Side-chain swaps in a nanobody against S-adenosylmethionine decarboxylase

The target is S-adenosylmethionine decarboxylase from Actinoplanes: MTRRGHQPSDGEFIFGLELVMDIDGCAPDVISDPGALRRYIAGLVEHIKMKPFGETWLHHFGHASAVAAGFTAFQAIETSSIIVHVSEGLDRVHINVFSCMPFDTGLAMDYSETFFGGSDTTFSILAR

The starting nanobody, numbered sequentially along its chain, is: EVQLVESGGGLVQAGGSLRLSCVASGITVSKRILAWYRQPPGNERDWVATIVREYLLYADSVKGRFTVSRDNAKNTLYLQMNSLEPEDTATYYCWDFNRDIWGQGTLVTVSS

Structure prediction before any mutation:
């Protein structure tokens, strides 16, 4: 597992965060399984101590392109959102975790990388 | 094939301790998100603890009393339960979060 990215300097974090990450080398049978993706989101929400609002929205897109094909999932959380986009042709997931409340971004990254079995992560952590 | 086998349950008096084990096969415990859940009699399964890499996470009801750990050489997940209370009575399960695989469970009964 390699991880490369950017995060705010110490004095910048005041209110909320957005974690943006792209994970390469993901397990194909995990990223193509809608049950696994729902379980991923439910577990992430629980472990970073967020409260889900409503059902997970989950649909498969990109039928015209093998590179673009994959699930997209959206989960509203109180005051925030989680978005996951899968690229099956690249064995890659794109994840946005936005919250108006602080959350443990290191835990979120370790959980996500471990869940998908990814080999390389590119990330950005943005003060919001 | 992934299998998880719990053991170490039994009858214990309130205030006592037990250590539960979950022996895994077909997976490497250090590469998984593993959790302990419990199901009290007549109730739903409740989350107890999760281990992912170096993170150890606990439900509020067990913080300070329970410790999750693993032994990579034995491919085993542990739950050390101290200061047990009658409310801790449940069947305890380990769970491979990645593959949604559950163990068979081990019963813990805490008597007053």
């Amino acid at each position: 597992m390699t991880r490369r990215g950017h995060q705010p300097s110490d004095g910048e974090f005041i209110f909320g965060l957005e974690l943006v990450m792209d994970i390469d080398g993901c397990a194909p049978d995990v990223i193509s399984d809608p049950g696994a993706l729902r379980r991923y989101i439910a577990g992430l929400v629980e472990h970073i101590k967020m409260k889900p609002f409503g059902e997970t929205w989950l649909h498969h897109f990109g039928h015209a392109s093998a590179v673009a094909a994959g699930f997209t999932a959206f989960q509203a959380i109180e005051t925030s959102s989680i978005i996951v986009h899968v690229s099956e042709g690249l064995d890659r997931v794109h994840i946005n975790v936005f919250s108006c409340m602080p959350f443990d971004t290191g835990l979120a990254m370790d959980y996500s990388e471990t869940f998908f079995g990814g080999s390389d992560t590119t990330f950005s952590i943005l003060a919001r | 094939e992934v299998q998880l086998v719990e053991s170490g349950g039994g009858l214990v008096q309130a205030g006592g301790s037990l250590r539960l084990s979950c022996v895994a096969s077909g997976i490497t415990v250090s590469k998984r998100i593993l959790a302990w859940y419990r199901q009290p009699p007549g109730n739903e399964r409740d989350w107890v603890a999760t281990i992912v890499r170096e993170y150890l996470l606990y439900a509020d009801s067990v913080k300070g009393r329970f410790t999750v750990s693993r032994d990579n050489a034995k491919n085993t997940l542990y739950l050390q339960m101290n200061s047990l209370e009658p409310e801790d009575t449940a069947t305890y399960y380990c769970w491979d979060f990645n593959r949604d695989i559950w163990g068979q469970g081990t019963l813990v009964t805490v008597s007053s």

All structures and outcomes here are computed predictions, and none has been tested in the laboratory.

What does D100->W in the nanobody's CDR3 do to the starting design, our first template? It is predicted to impair binding. D100 forms a salt bridge with R39, on a target helix, while tryptophan only rests against that arginine. The binder's W95, F97 and N98 also lose their contacts with R39, suggesting that the bulky ring disturbs the whole loop's fit.

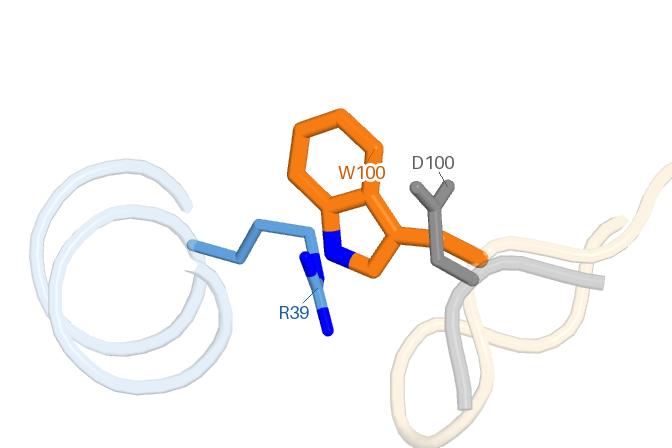
D100->W beside the target's R39, with the old side chain in gray, the new one in orange and the target in blue. Throughout, dashed lines are the polar contacts of just the one model drawn; the description keeps to bonds found in a majority of the models.

How does D100->T compare with the template? Predicted binding is about the same. Threonine stays against the target's R39 without the salt bridge, and the binder's N98 loses a backbone hydrogen bond to R39. A small polar side chain seems to serve as well as a charged one here, but the template stays as it is.

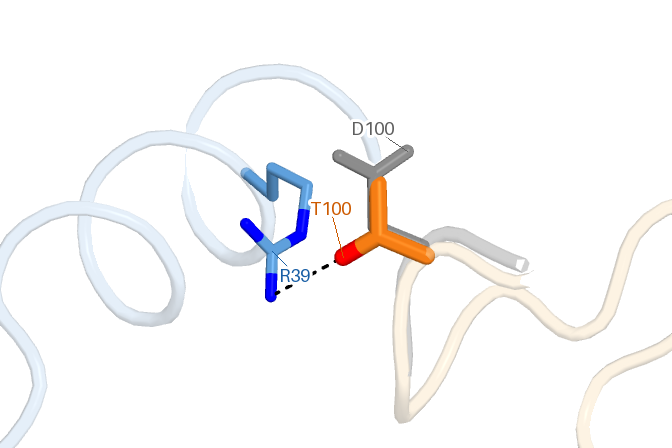
D100->T and the target's R39.

What follows from R53->F in CDR2? The mutant is expected to be a much weaker binder, and it has no reliable bound structure. The template's R53 forms salt bridges with the target's D110 and E113 and a hydrogen bond with T114. A large nonpolar ring can make none of these and probably suits this acidic stretch of helix poorly.

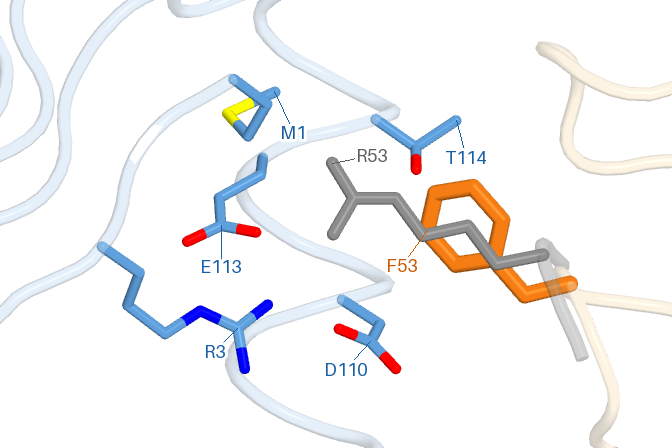
R53->F with the target's R3, D110, E113 and T114.

And the neighboring swap, V52->L? It brings a large predicted loss, with no trustworthy placement on the target. The binder's V52 sits against the target's T114. Leucine is also hydrophobic but reaches farther, so the likely problem is lack of room.

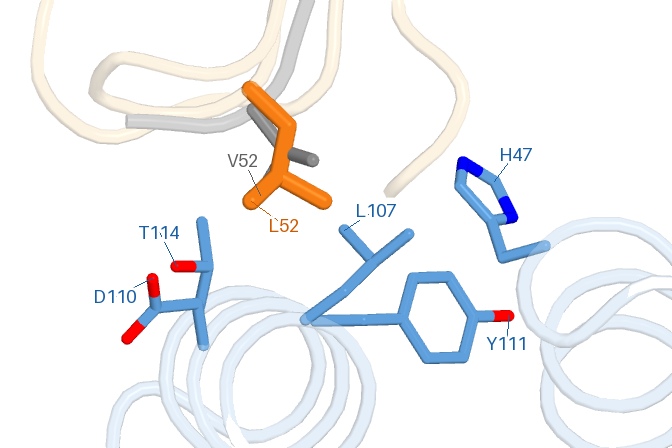
V52->L among the target's H47, L107, D110, Y111 and T114.

How does D100->Q fare? It is predicted to diminish binding sharply, and the complex cannot be modelled with confidence. The salt bridge to the target's R39 is no longer possible, but the threonine mutant does without it too. Glutamine's extra length may be what matters, though no contacts are available to confirm that.

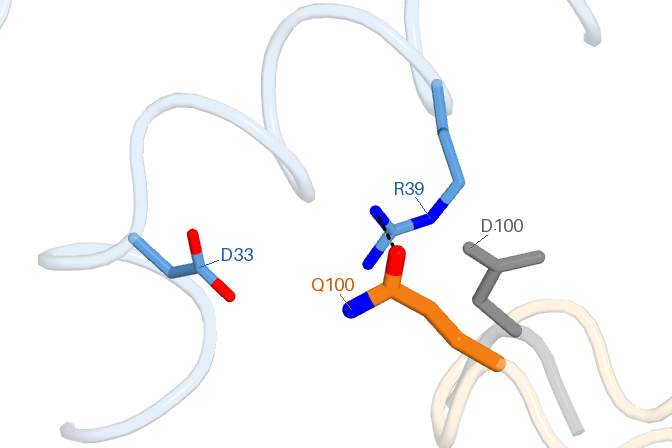
D100->Q near the target's D33 and R39.

What happens with T50->L in CDR2? This mutant is expected to be a weaker binder. T50 both touches and hydrogen-bonds to the target's H47, whereas leucine keeps only the touch. The binder's F97 also parts from H47, and its framework W47 from the target's E46. The histidine appears to favor a small polar partner.

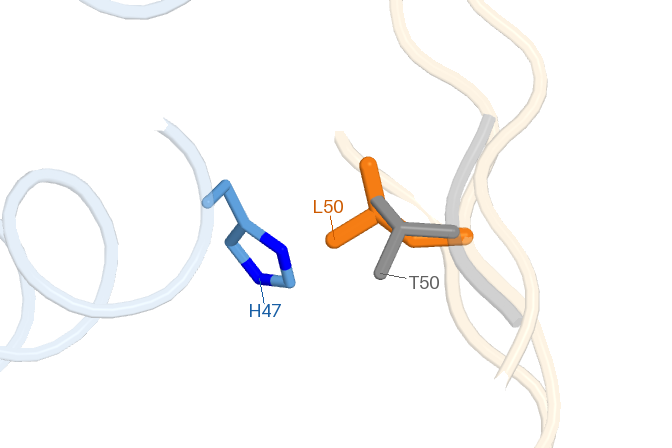
T50->L and the target's H47.

What is the effect of R99->G in CDR3? The swap gives a predicted gain. R99 only grazes the target's D29 and R39, and glycine just brushes R39. Elsewhere, the binder's V52 shifts from the target's T114 to D110, while W47 leaves the target's E46 and F97 leaves its H47. These contacts do not explain the gain. Perhaps glycine relaxes the loop, or removing a positive charge near R39 helps. This mutant becomes the template.

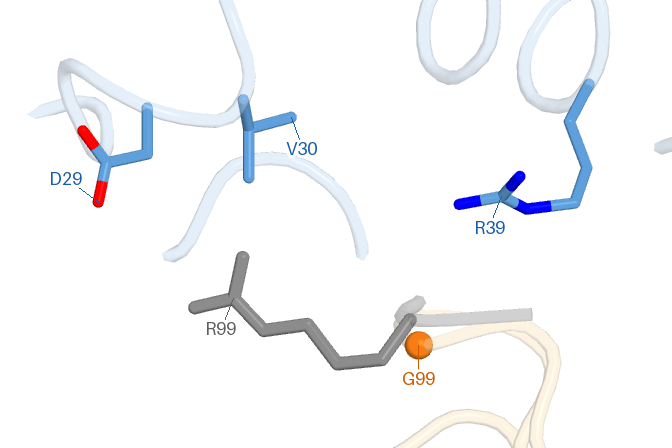
R99->G with the target's D29, V30 and R39.

What does N98->F do to the new template? It is predicted to impair binding severely, leaving no dependable model of the complex. The binder's N98 links two target helices, hydrogen-bonding through its backbone to R39 and through its side chain to the backbone of T114. Phenylalanine cannot make the latter bond and may also be too large.

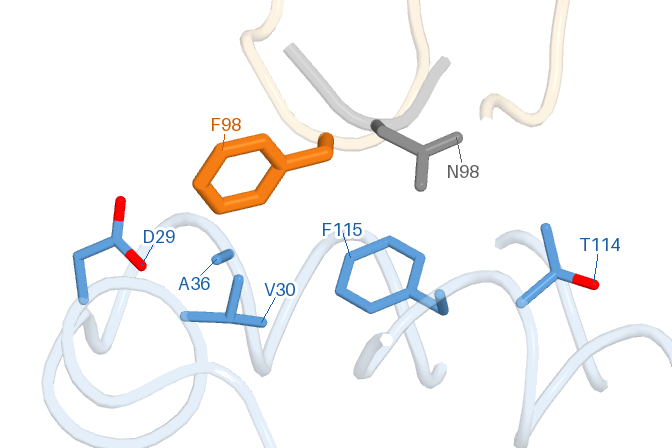
N98->F near the target's V30, A36, T114 and F115.

How much does Y55->F, which removes a hydroxyl from CDR2, change? The result is a predicted loss. The ring still lies against the target's D104, G106, L107 and D110, but tyrosine's hydrogen bonds to D104 and the backbone of L107 are gone. With the packing preserved, the hydroxyl is the probable source of the difference.

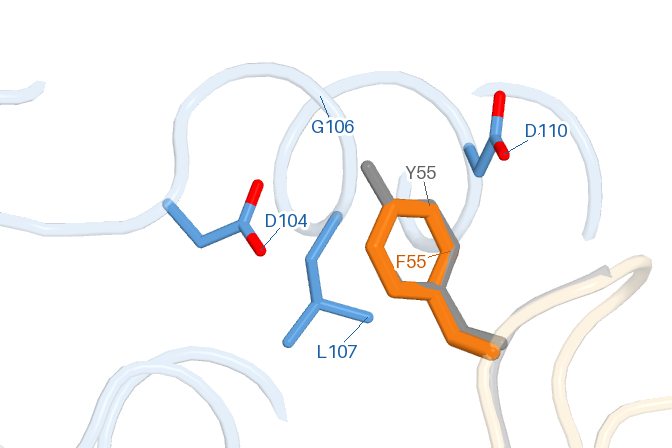
Y55->F with the target's D104, G106, L107 and D110.

What about Y55->K at the same position? This swap is predicted to diminish binding greatly. Lysine forms a salt bridge with the target's D110 and still touches G106 and L107, but it gives up both hydrogen bonds and the packing against D104 and D110. An exposed ion pair seems a poor replacement for a well-seated aromatic ring.

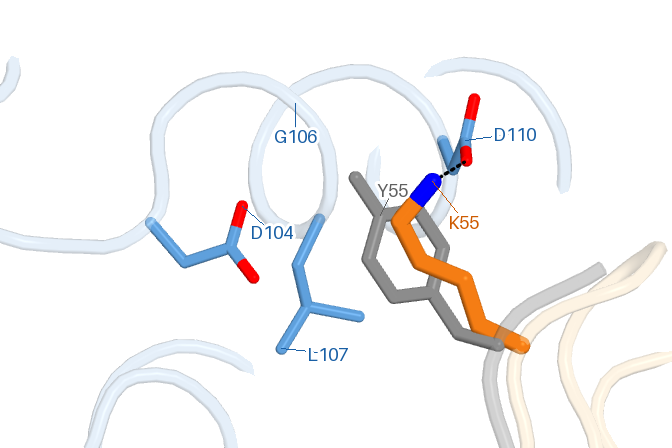
Y55->K with the target's D104, G106, L107 and D110.

Where does R53->N leave the design? It is expected to be a weaker binder. Asparagine touches and hydrogen-bonds to the target's D110, but lacks arginine's salt bridges and its reach to E113 and T114. The binder's Y55 also loses its hydrogen bond and packing with the target's D104, so part of the cost may lie in unsettling that tyrosine.

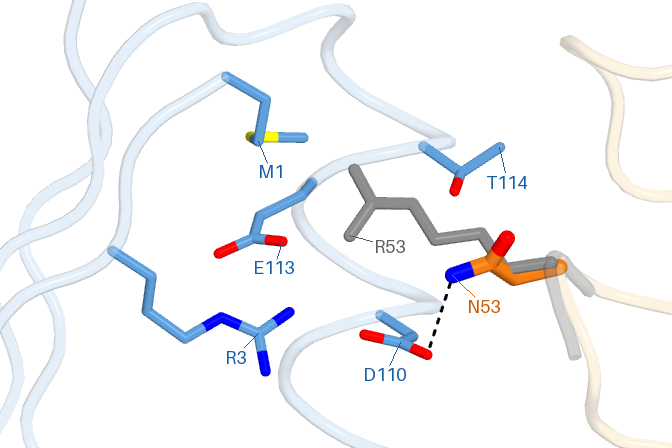
R53->N with the target's R3, D110, E113 and T114.

How does the template respond to L57->W in CDR2? There is a large predicted loss, and no convincing bound arrangement emerges. The binder's L57 contacts both H47 and L107, which lie on separate target helices. The space between them is probably too tight for tryptophan.

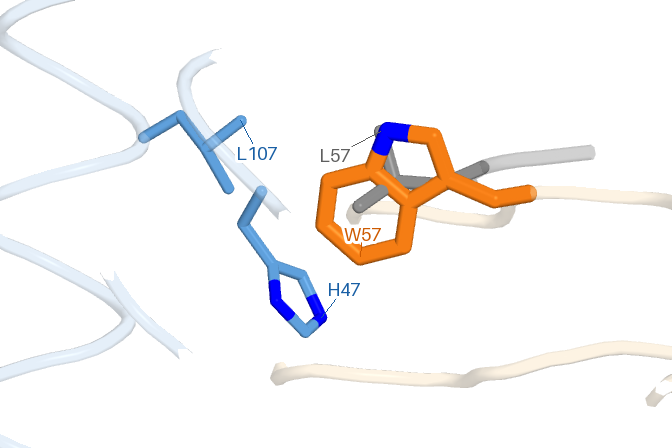
L57->W with the target's H47 and L107.

And to L57->I? This swap is predicted to improve binding. Isoleucine keeps the contacts with the target's H47 and L107, and the framework picks up others: the binder's Y37 hydrogen-bonds to the target's E46, and W47 settles against the target's E46 and H47. Meanwhile the binder's V52 lets go of the target's D110. A differently branched side chain of the same size may let the framework sit closer. The template now carries I57 along with G99.

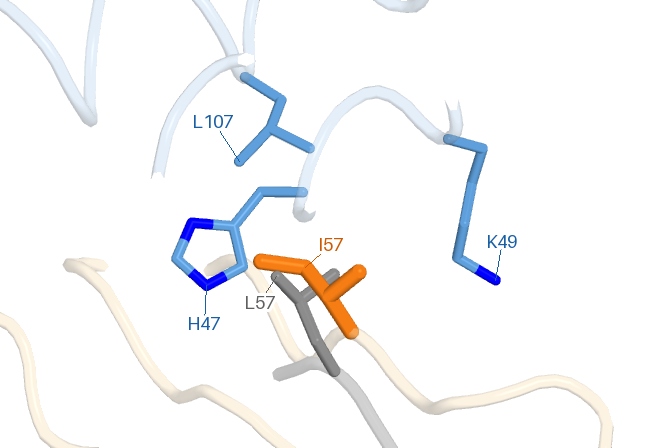
L57->I with the target's H47, K49 and L107.

What comes of I33->W in CDR1? The mutant is expected to be a far weaker binder, and its position on the target is uncertain. I33 nestles against the target's Y111, T114 and F115. That largely hydrophobic patch suits a nonpolar side chain, but presumably has no room for a double ring.

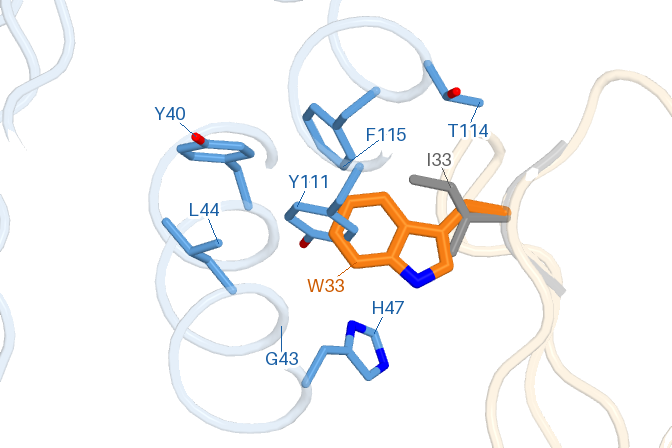
I33->W, laid onto the template's pose, among the target's Y40, H47, Y111, T114 and F115.

What does D100->N do? It leaves predicted binding essentially unchanged, and the template keeps aspartate. Asparagine has nearly the same shape and still lies against the target's R39, without the salt bridge. Since threonine is also tolerated, while glutamine and tryptophan are not, a short side chain seems to matter more here than charge.

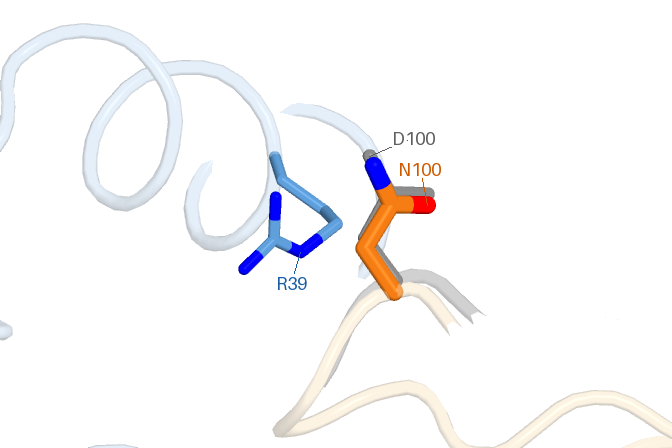
D100->N and the target's R39.

How does F97->L in CDR3 turn out? It is predicted to boost binding. Leucine keeps the backbone hydrogen bond to the target's R39 and the packing against R39, Y111 and F115, dropping only the contact with G43. The binder's R53 also comes to rest against the target's E113. A smaller, more flexible hydrophobic side chain may fit this recess more comfortably. L97 joins G99 and I57 in the template.

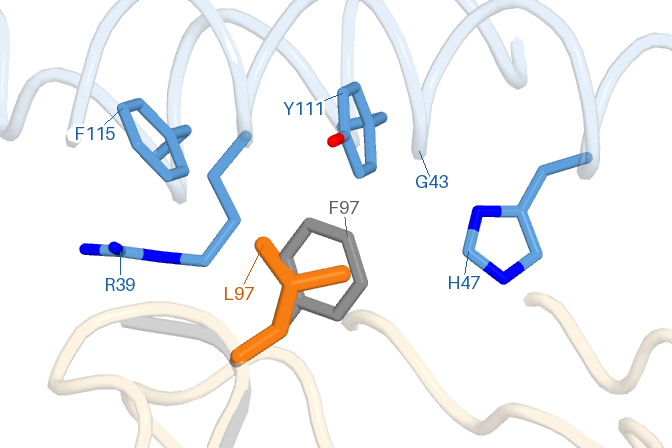
F97->L with the target's R39, G43, H47, Y111 and F115.

What is the outcome of R53->S on this template? Predicted binding barely moves, so arginine stays. Serine touches and hydrogen-bonds to the target's D110, while both salt bridges and the bond to T114 disappear, as does the bond from the binder's Y55 to the target's D104. The salt bridges therefore look dispensable, perhaps because arginine also bears the cost of sitting near the target's positive R3. The contacts do not clearly explain why serine is tolerated and asparagine is not, and the two are tested on different templates.

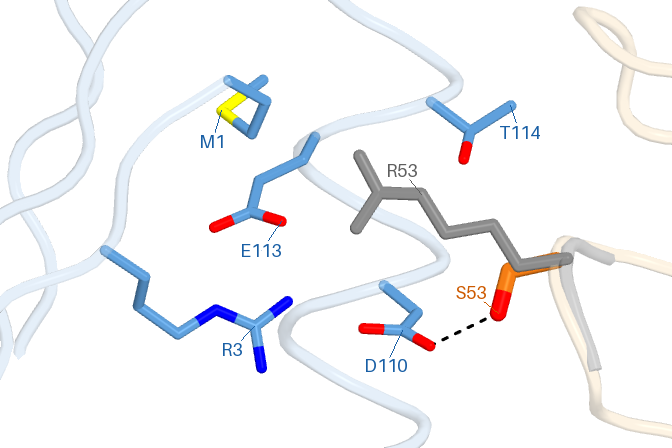
R53->S with the target's R3, D110, E113 and T114.

What happens with L97->Q? It is predicted to impair binding greatly. Glutamine adds hydrogen bonds to the target's Y111 and the backbone of R39, but loses contact with F115, and the binder's Y55 loses its bond to the target's D104. The new bonds probably fail to repay the cost of taking a polar amide out of water and placing it in a hydrophobic recess.

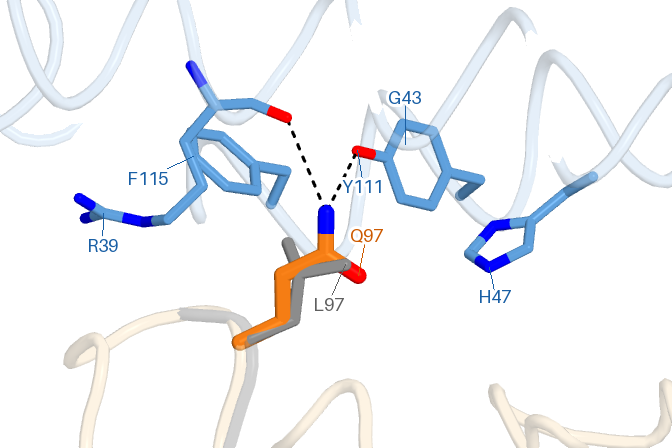
L97->Q with the target's R39, G43, H47, Y111 and F115.

How does N98->W compare with the template? It produces a large predicted loss. Tryptophan reaches the target's V30 and F115 and retains the backbone bond to R39, but loses asparagine's bond to the backbone of T114. The binder's L97 also stops packing against the target's R39, R53 against E113, and Y55 no longer bonds to D104. As with phenylalanine, a ring here seems to sacrifice a useful polar anchor and crowd the interface.

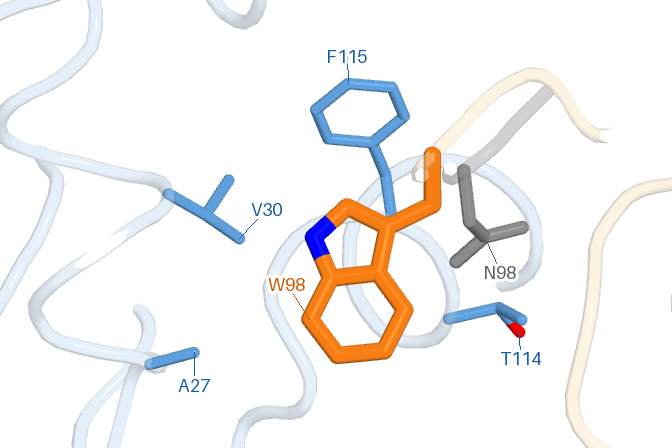
N98->W near the target's A27, V30, T114 and F115.

The best design overall carries L57->I/F97->L/R99->G. It has a confidently modelled interface and is expected to be a much stronger binder than the starting nanobody.

Its sequence is: EVQLVESGGGLVQAGGSLRLSCVASGITVSKRILAWYRQPPGNERDWVATIVREYLIYADSVKGRFTVSRDNAKNTLYLQMNSLEPEDTATYYCWDLNGDIWGQGTLVTVSS

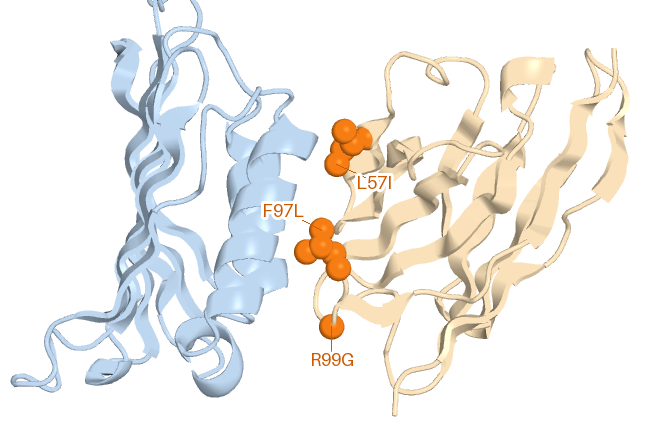
The final complex, with the target in pale blue, the binder in pale orange and the side chains that differ from the start as orange spheres.

The predictions favor a binder that fits compact hydrophobic side chains against the target's helices. That means isoleucine at 33 and leucine at 97 for the target's Y111 and F115, valine at 52 for its T114, and isoleucine at 57 between its H47 and L107. Around these, they favor well-placed hydrogen bonds: the binder's T50 to the target's H47, Y55 to D104 and the L107 backbone, and N98 to the T114 backbone. In the final model, the backbone of CDR3 also holds the target's R39, and the binder's Y37 and D60 pair with the target's E46 and K49, though those two framework positions are untested.

Charge appears to count for less than fit. Binder position 100 accepts short polar side chains, charged or not, position 53 accepts arginine or serine, and position 99 does better with glycine than arginine. The predictions argue against added bulk at binder positions 33, 50, 52, 57, 98 and 100, phenylalanine or asparagine at 53, a polar amide at 97, and giving up the tyrosine at 55, even in exchange for a salt bridge.